# Designing an antibody Fv against GpW

The target is the GpW protein from Betaproteobacteria.

Target sequence: MSAACTANQLQQARARLQAYLAAEVRILESQEYVIGNGGTARRNRRADLESVQAGIKEVRAEIQRLESLAEPRVAYIRPY

Starting Fv, numbered sequentially along each chain: VH: DVQLQESGPSLVKPSQTLSLTCSVTGDSVTRNVWSWIRKFPGNRLEYMGYVNIKGNTGYNPSLKSRISITRDTSKNQYYLDLNSVTTEDTATYYCANLRLRYWGQGTLVTVSA VL: DIVLTQSPATLSVTPGNSVSLSCRASQSVGKFLHWYQQKSHESPRLLIKYRYYLNSGIPSRFSGSGSGTDFTLSINSVETEDFGMYFCQQSRKNPFTFGGGTKLEIK

The predicted pose of the binder on its target:
């Protein structure tokens, strides 16, 4: 995988992460009891939150994988 | 671009009612939750209460018998009334939205005989 | 009421060093913990919402962590513009109490 291809995939994954994080904030704001529209809105927001949090976890794992592919190997430098 | 501006008297006598107005521009008073917060001498912040999107209120229990927060949608303003004030109510009063992202400049209200 | 206890009350730091400010809640506030900065003669400014979400326009040297009852605001490489008061606030349960504040001052 070329460095340019990895850099493009990292940029897209980071953009997806930012979109998920923005969605999580909006959902948390709607769950504050002074803002919400009642029980139905809160139930729907709870399910959405779980889905968004799963997406965040998945994208963060992808970012970590892509970053490890872009890093130079340093094992041969390690003492011992 | 949301802006909040407090207005009202800077001096109130004990036992009177402190009345403040917050003028909101850049957003409708019906589209957000609006709060009153005060800062006492010595840097202590106190959340006083809110009026929500539906016009319902929530007040700090320490103020519950003395506080009223109302709004006027035609003027795009919301209000604080605090009854039976004492010198302990001397503070800088802020209007702000619920997320406290937008704050007014603050107005010092002194309660003194 | 949920009591938020901030420590230390005053923190002296040389610019360039990093610091951590503590906020402890008397009962769980879940995710509903926020951080504010207030400089002299200014209104409070929201730094971080919901424990770790940076508010728009806030430098990335600010970060937050924690959950439940124990929360931390971290400032990486403090700059001269960062000195002032820092308050935590909870929005879990009315009244939405503030902590007593930490004064960040130049060493």
């Amino acid at each position: 995988m070329s460095a340019a291809c990895t850099a493009n995939q990292l940029q897209q994954a980071r953009a997806r992460l930012q979109a998920y994080l923005a969605a999580e904030v909006r959902i948390l704001e709607s769950q504050e009891y002074v803002i919400g529209n009642g029980g139905t809105a809160r139930r729907n927001r709870r399910a959405d939150l779980e889905s968004v949090q799963a997406g965040i976890k998945e994208v963060r794992a992808e970012i970590q994988r892509l970053e490890s592919l872009a890093e130079p190997r340093v094992a041969y430098i390690r003492p011992y | 671009d949301v802006q909040l501006q407090e207005s009202g008297p800077s001096l109130v006598k004990p036992s009177q009612t402190l009345s403040l107005t917050c003028s909101v521009t850049g957003d409708s008073v019906t589209r957000n939750v609006w709060s009153w917060i005060r800062k006492f001498p010595g840097n202590r912040l106190e959340y006083m209460g809110y009026v929500n999107i539906k016009g319902n209120t929530g007040y700090n229990p320490s103020l519950k018998s003395r506080i009223s927060i109302t709004r006027d949608t035609s003027k795009n303003q919301y209000y604080l009334d605090l009854n039976s004030v004492t010198t302990e109510d001397t503070a800088t009063y802020y209007c702000a939205n619920l997320r406290l992202r937008y704050w007014g400049q603050g107005t010092l209200v002194t309660v003194s005989a | 009421d949920i009591v938020l206890t901030q420590s230390p009350a005053t923190l002296s730091v040389t610019p360039g060093n990093s610091v951590s400010l503590s906020c402890r809640a008397s009962q769980s506030v879940g995710k509903f913990l926020h951080w504010y900065q207030q400089k002299s003669h200014e209104s409070p400014r929201l730094l971080i919402k919901y424990r770790y979400y940076l508010n728009s326009g806030i430098p990335s040297r600010f970060s937050g962590s924690g959950s439940g009852t124990d929360f931390t605001l971290s400032i990486n490489s403090v700059e001269t513009e960062d000195f002032g008061m820092y308050f935590c606030q909870q929005s879990r349960k009315n009244p939405f109490t503030f902590g007593g504040g930490t004064k960040l001052e130049i060493k």

All structures and outcomes here are computed predictions, and none has been confirmed by experiment.

## 1. Heavy-chain L98F / light-chain Y53V

Heavy-chain L98, in CDR-H3, rests against target I35. Light-chain Y53, in CDR-L2, covers target L21, E24 and V25 and hydrogen-bonds to E24. By the model, the variant is about as likely to bind as the start, which is retained. The pose shifts, F98 only grazes the target, and V53 keeps just V25. A new salt bridge from light-chain K31 to target E24 may help offset the losses.

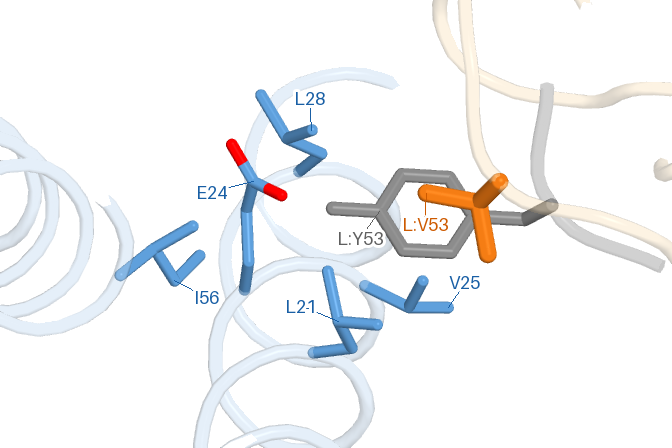
Light-chain Y53V near target L21, E24 and V25, with the old side chain gray, the new one orange and target residues blue. Dashes in these pictures mark polar contacts in a single prediction; the text counts only contacts that most of the models share.

## 2. Light-chain K93V

K93, in CDR-L3, has no consistent contact with the target. The predicted chance of binding hardly moves, and the start stays. Although the pose shifts, V93 also makes no lasting contact, which probably explains the indifference.

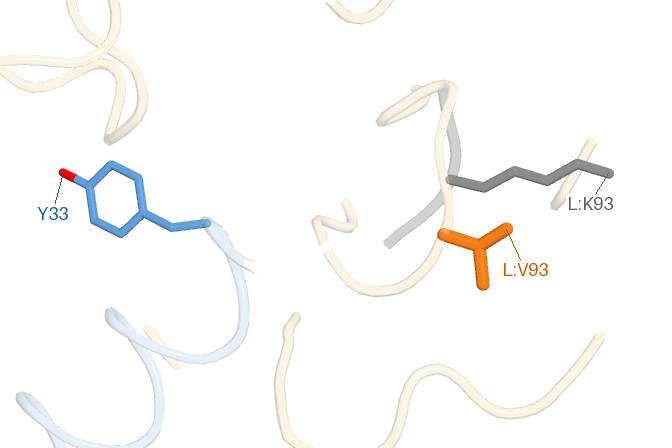
Light-chain K93V, shown with target Y33.

## 3. Light-chain N94D/F96P

In CDR-L3, N94 brushes target Y33, while F96 lies against Y33 and V34. The model finds this variant less likely to bind, so it is dropped. No reliable pose emerges. Proline removes an aromatic surface and aspartate brings negative charge toward a glutamate-rich site; either could be responsible.

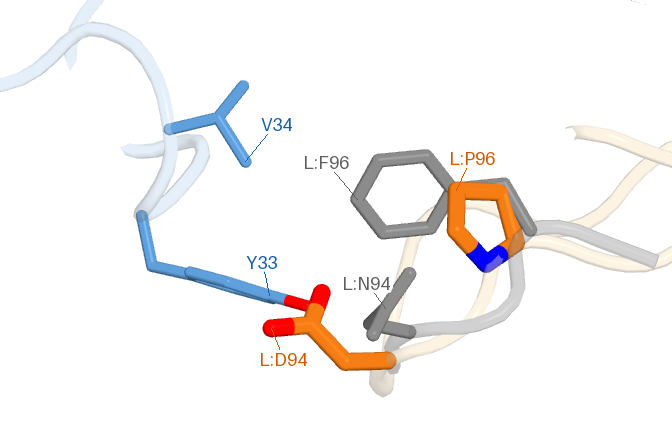
Light-chain N94D/F96P laid onto the earlier pose, beside target Y33 and V34.

## 4. Light-chain Y50N/Y53V

Y50, in CDR-L2, spans target V25, L28, E29 and E32 and hydrogen-bonds to E32; Y53 covers L21, E24 and V25. Predicted binding becomes less likely, and the pair is discarded. The model cannot place the Fv with confidence. Since Y53V was tolerated in variant 1, suspicion falls on losing the broad Y50 ring, though that substitution is not isolated.

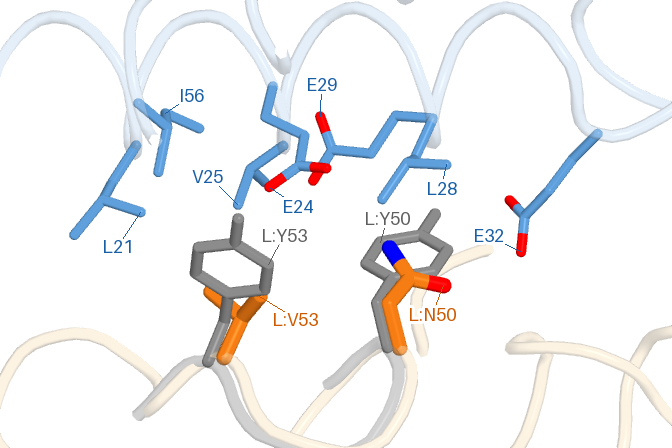
Light-chain Y50N/Y53V laid onto the earlier pose, along target L21, E24, V25, L28, E29 and E32.

## 5. Heavy-chain L98K / light-chain Y52F

Heavy-chain L98 contacts target I35, and light-chain Y52, in CDR-L2, just reaches target E24. The model sees no real difference in the likelihood of binding, and the start is kept. In a shifted pose, K98 skims target E32, Y33 and N37, while F52 has no stable contact. Neither original side chain seems essential here.

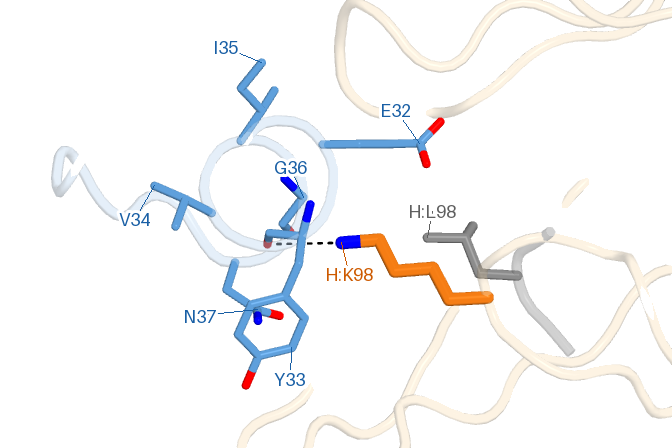
Heavy-chain L98K near target E32, Y33, I35 and N37.

## 6. Light-chain K49Q/Y53F

Framework residue K49 forms a salt bridge with target E29, and Y53 hydrogen-bonds to target E24. This variant is less likely to bind, by the model, and is set aside. Its placement is uncertain. Removing both the charge and the hydroxyl plausibly leaves these glutamates short of partners.

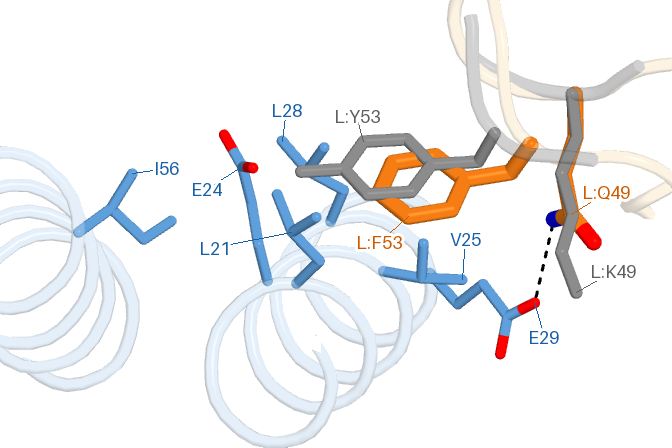
Light-chain K49Q/Y53F with target L21, E24, V25 and E29.

## 7. Heavy-chain Y50I / light-chain S91Y

Heavy-chain Y50, in CDR-H2, leans on target V34, and light-chain S91, in CDR-L3, hydrogen-bonds to target E32. The modelled chance of binding falls, so neither substitution is kept. There is no dependable pose to inspect. Tyrosine may crowd E32 where serine fits, or the lost heavy-chain ring may matter.

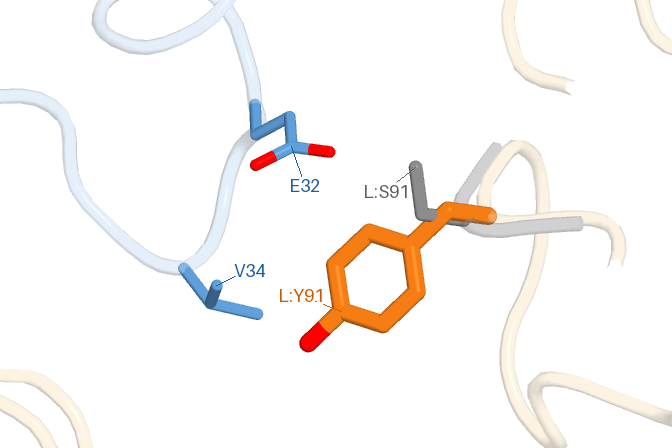
Light-chain S91Y laid onto the earlier pose, near target E32 and V34.

## 8. Light-chain Y53G

Y53 lies over target L21 and V25 with a hydrogen bond to E24. With glycine, the model rates binding as less likely, and tyrosine stays. No trustworthy pose is found. Glycine offers neither packing surface nor a side-chain donor, and it may also loosen the loop.

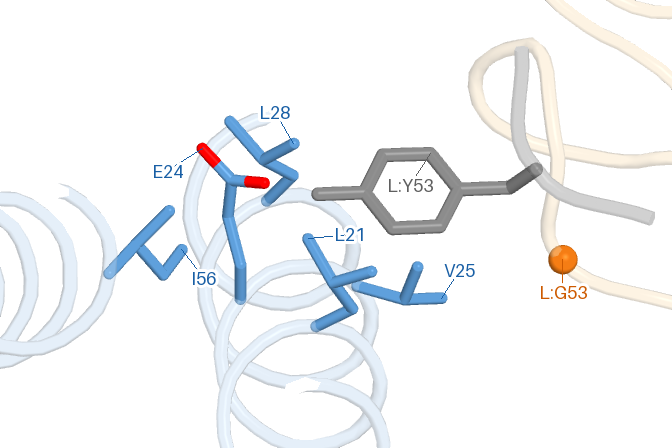
Light-chain Y53G facing target L21, E24 and V25.

## 9. Light-chain Y53L

Leucine replaces the same tyrosine over target L21, E24 and V25. This variant too is predicted to be less likely to bind and is dropped. Its pose is unresolved. Hydrophobic bulk alone seems a poor replacement for a polar ring, although the contacts do not settle why valine was tolerated alongside heavy-chain L98F.

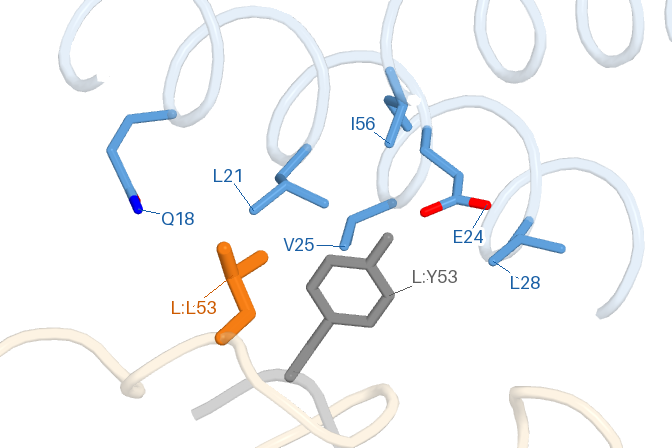
Light-chain Y53L with target L21, E24, V25 and L28.

## 10. Heavy-chain R99L / light-chain F96K

Heavy-chain R99, in CDR-H3, makes a salt bridge with target E29, and light-chain F96 contacts target Y33 and V34. The model judges this variant more likely to bind, and it becomes the best design so far.

The pose shifts: L99 sits against target E29, E32 and Y33, while K96 lightly meets E32. Heavy-chain Y50 and L98 both gain contact with target G36, and light-chain K49 loses its bridge to E29. The new seating, or added positive charge near E32, may account for the gain; neither substitution can be credited alone.

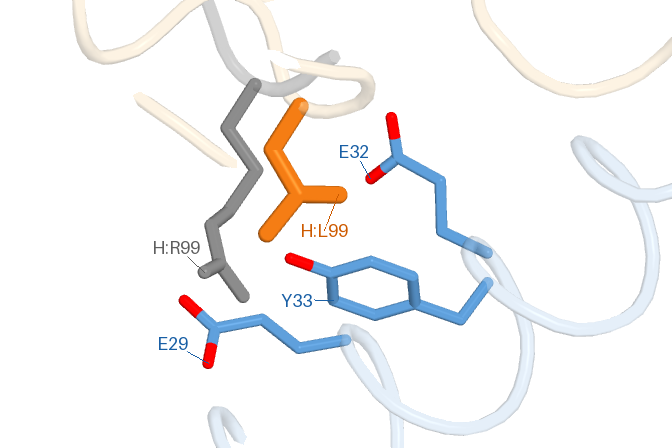
Heavy-chain R99L near target E29, E32 and Y33, with the old binder laid onto the new pose.

## 11. Heavy-chain V33Q

V33, in CDR-H1, now only grazes target Y33 and N37. Glutamine leaves the predicted likelihood of binding about level, so variant 10 stands. Q33 settles against target Y33, but heavy-chain N32 loses its hydrogen bond to that residue and contacts with target G36 disappear. Gains and losses appear to cancel.

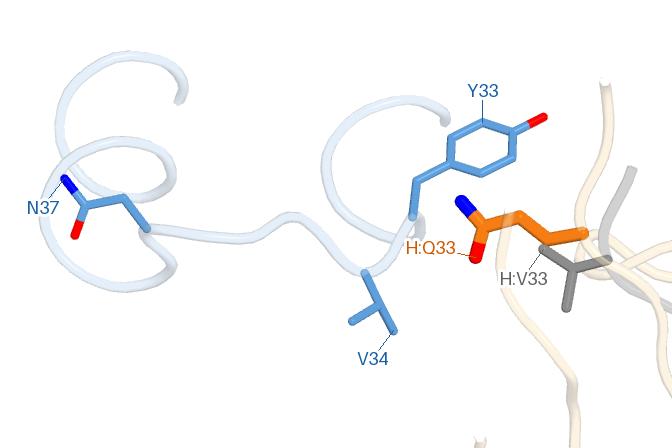
Heavy-chain V33Q beside target Y33, V34 and N37.

## 12. Light-chain Y53N/R92Y

Y53 still covers target L21, E24 and V25, while R92, in CDR-L3, brushes target I35. By the model, this variant is far less likely to bind, and it is rejected. No convincing pose remains. Asparagine can donate a hydrogen bond but may be too short to replace the ring; R92Y, which removes a positive charge, could also contribute.

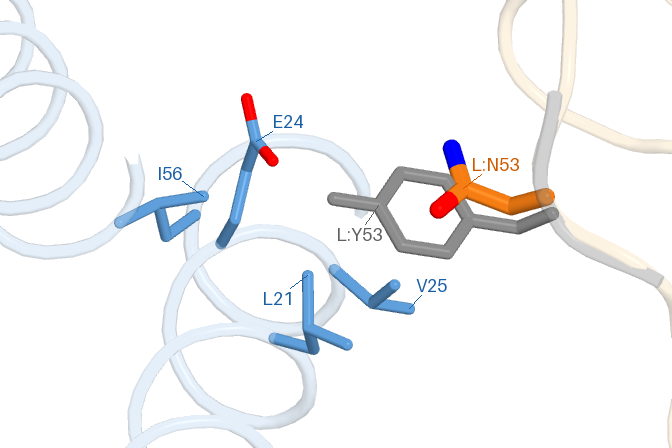
Light-chain Y53N laid onto the earlier pose, facing target L21, E24 and V25.

## 13. Heavy-chain L98Y

L98 now lies against target Y33 and G36. The modelled prospect of binding is essentially unchanged, and leucine stays. Y98 keeps both contacts, adds target E32 and hydrogen-bonds to the G36 backbone. The extra contacts bring no clear benefit, consistent with a permissive position.

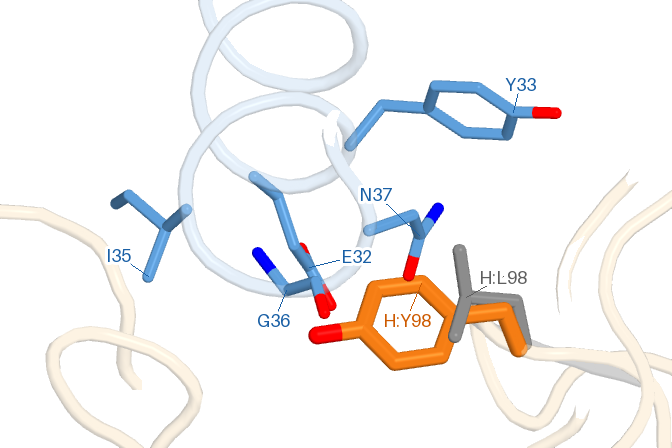
Heavy-chain L98Y among target E32, Y33, G36 and N37.

## 14. Heavy-chain V33I

V33 sits at the edge of contact with target Y33 and N37. Isoleucine makes binding more likely in the model, and this variant takes over as the best design so far. I33 rests against target N37, and light-chain K49 regains its salt bridge with target E29. The extra methylene probably fills a small gap that flexible, polar glutamine suits less well.

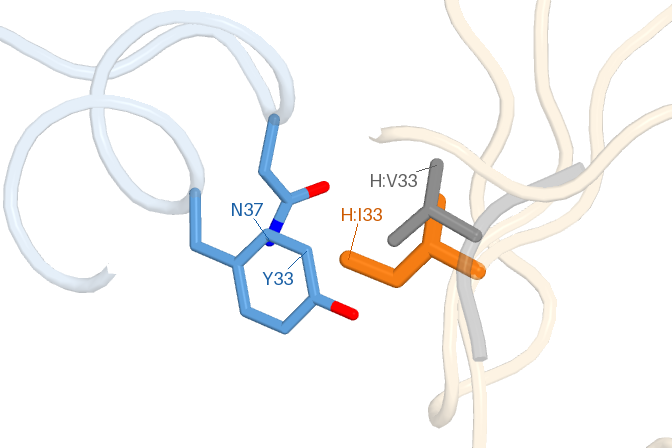
Heavy-chain V33I next to target Y33 and N37.

## 15. Heavy-chain L99R

L99 contacts target E29, E32 and Y33; this substitution restores the original arginine. The variant is about equally likely to bind, by the model, so L99 is retained. R99 lies along E29 and E32 without its former salt bridge. This hints that light-chain F96K mattered more in variant 10, although the background now includes heavy-chain V33I.

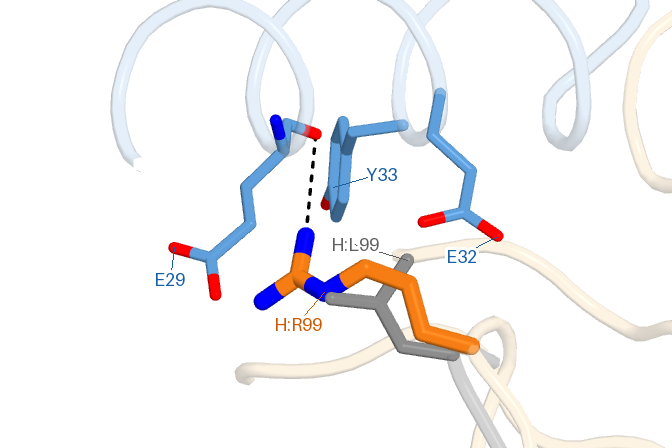
Heavy-chain L99R with target E29, E32 and Y33.

## 16. Light-chain K31L/Y53H

K31, in CDR-L1, touches target L28, and Y53 covers L21, E24 and V25. The predicted likelihood of binding rises, making this the best design so far.

L31 keeps the L28 contact, and H53 preserves tyrosine's contacts, including the hydrogen bond to E24. Light-chain Y52 gains contact with target L21 and its own hydrogen bond to E24, while K49 again loses its salt bridge. Leucine plausibly suits the nonpolar L28, and histidine is a compact polar ring, but their contributions cannot be separated.

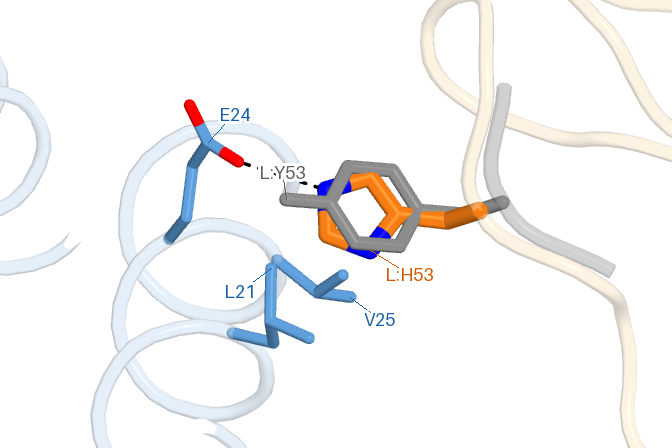
Light-chain Y53H against target L21, E24 and V25.

## 17. Heavy-chain L99M

L99 lies against target E29, E32 and Y33. Methionine makes no appreciable difference to the modelled chance of binding and is not adopted. M99 reaches the same residues, suggesting that several side chains with aliphatic stretches can fill this space.

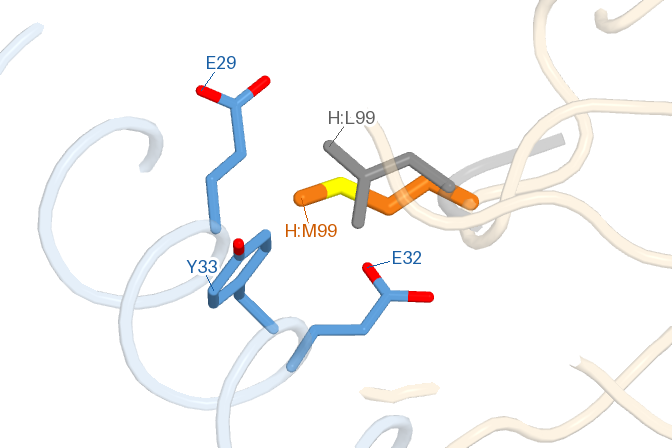
Heavy-chain L99M beside target E29, E32 and Y33.

## The final design and what the target favors

Variant 16 is the best overall, carrying heavy-chain V33I/R99L and light-chain K31L/Y53H/F96K. By the model, it is far more likely to bind than the start, and its interface is predicted with confidence.

Final sequence: VH: DVQLQESGPSLVKPSQTLSLTCSVTGDSVTRNIWSWIRKFPGNRLEYMGYVNIKGNTGYNPSLKSRISITRDTSKNQYYLDLNSVTTEDTATYYCANLLLRYWGQGTLVTVSA VL: DIVLTQSPATLSVTPGNSVSLSCRASQSVGLFLHWYQQKSHESPRLLIKYRYHLNSGIPSRFSGSGSGTDFTLSINSVETEDFGMYFCQQSRKNPKTFGGGTKLEIK

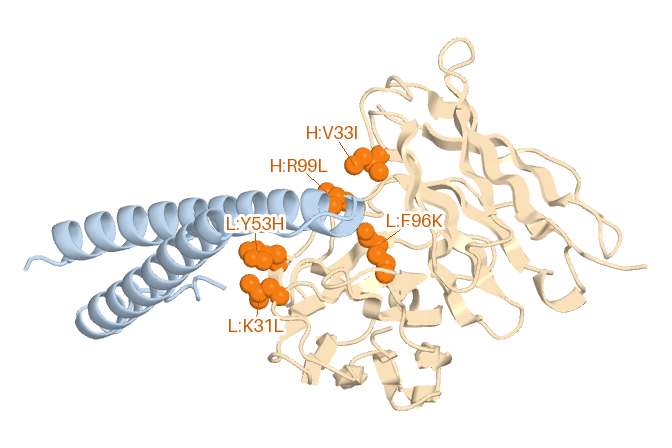
The final complex, with the target pale blue, the binder pale orange and side chains that differ from the start as orange spheres.

The predictions favor a light chain that covers the target's helical L21, V25 and L28 while offering hydrogen bonds to the neighboring glutamates. Light-chain Y50 and small, polar S91 serve E32, and Y52 and H53 serve E24. Position 53 does best with a polar ring, either tyrosine or histidine. Light-chain L31 and F32 supply nonpolar cover for L28.

On the heavy chain, the predictions favor isoleucine at 33 against target Y33 and N37, with N32, Y50 and N52 providing hydrogen bonds to those residues. Heavy-chain R101 pairs with target E29. Heavy-chain positions 98 and 99 accept varied side chains, and light-chain 96 can carry lysine near target E32.

The predictions argue against glycine or leucine at light-chain 53. With less certainty, because each came in a pair, they also discourage light-chain Y50N, S91Y, Y53N/R92Y, N94D/F96P and K49Q/Y53F, and heavy-chain Y50I.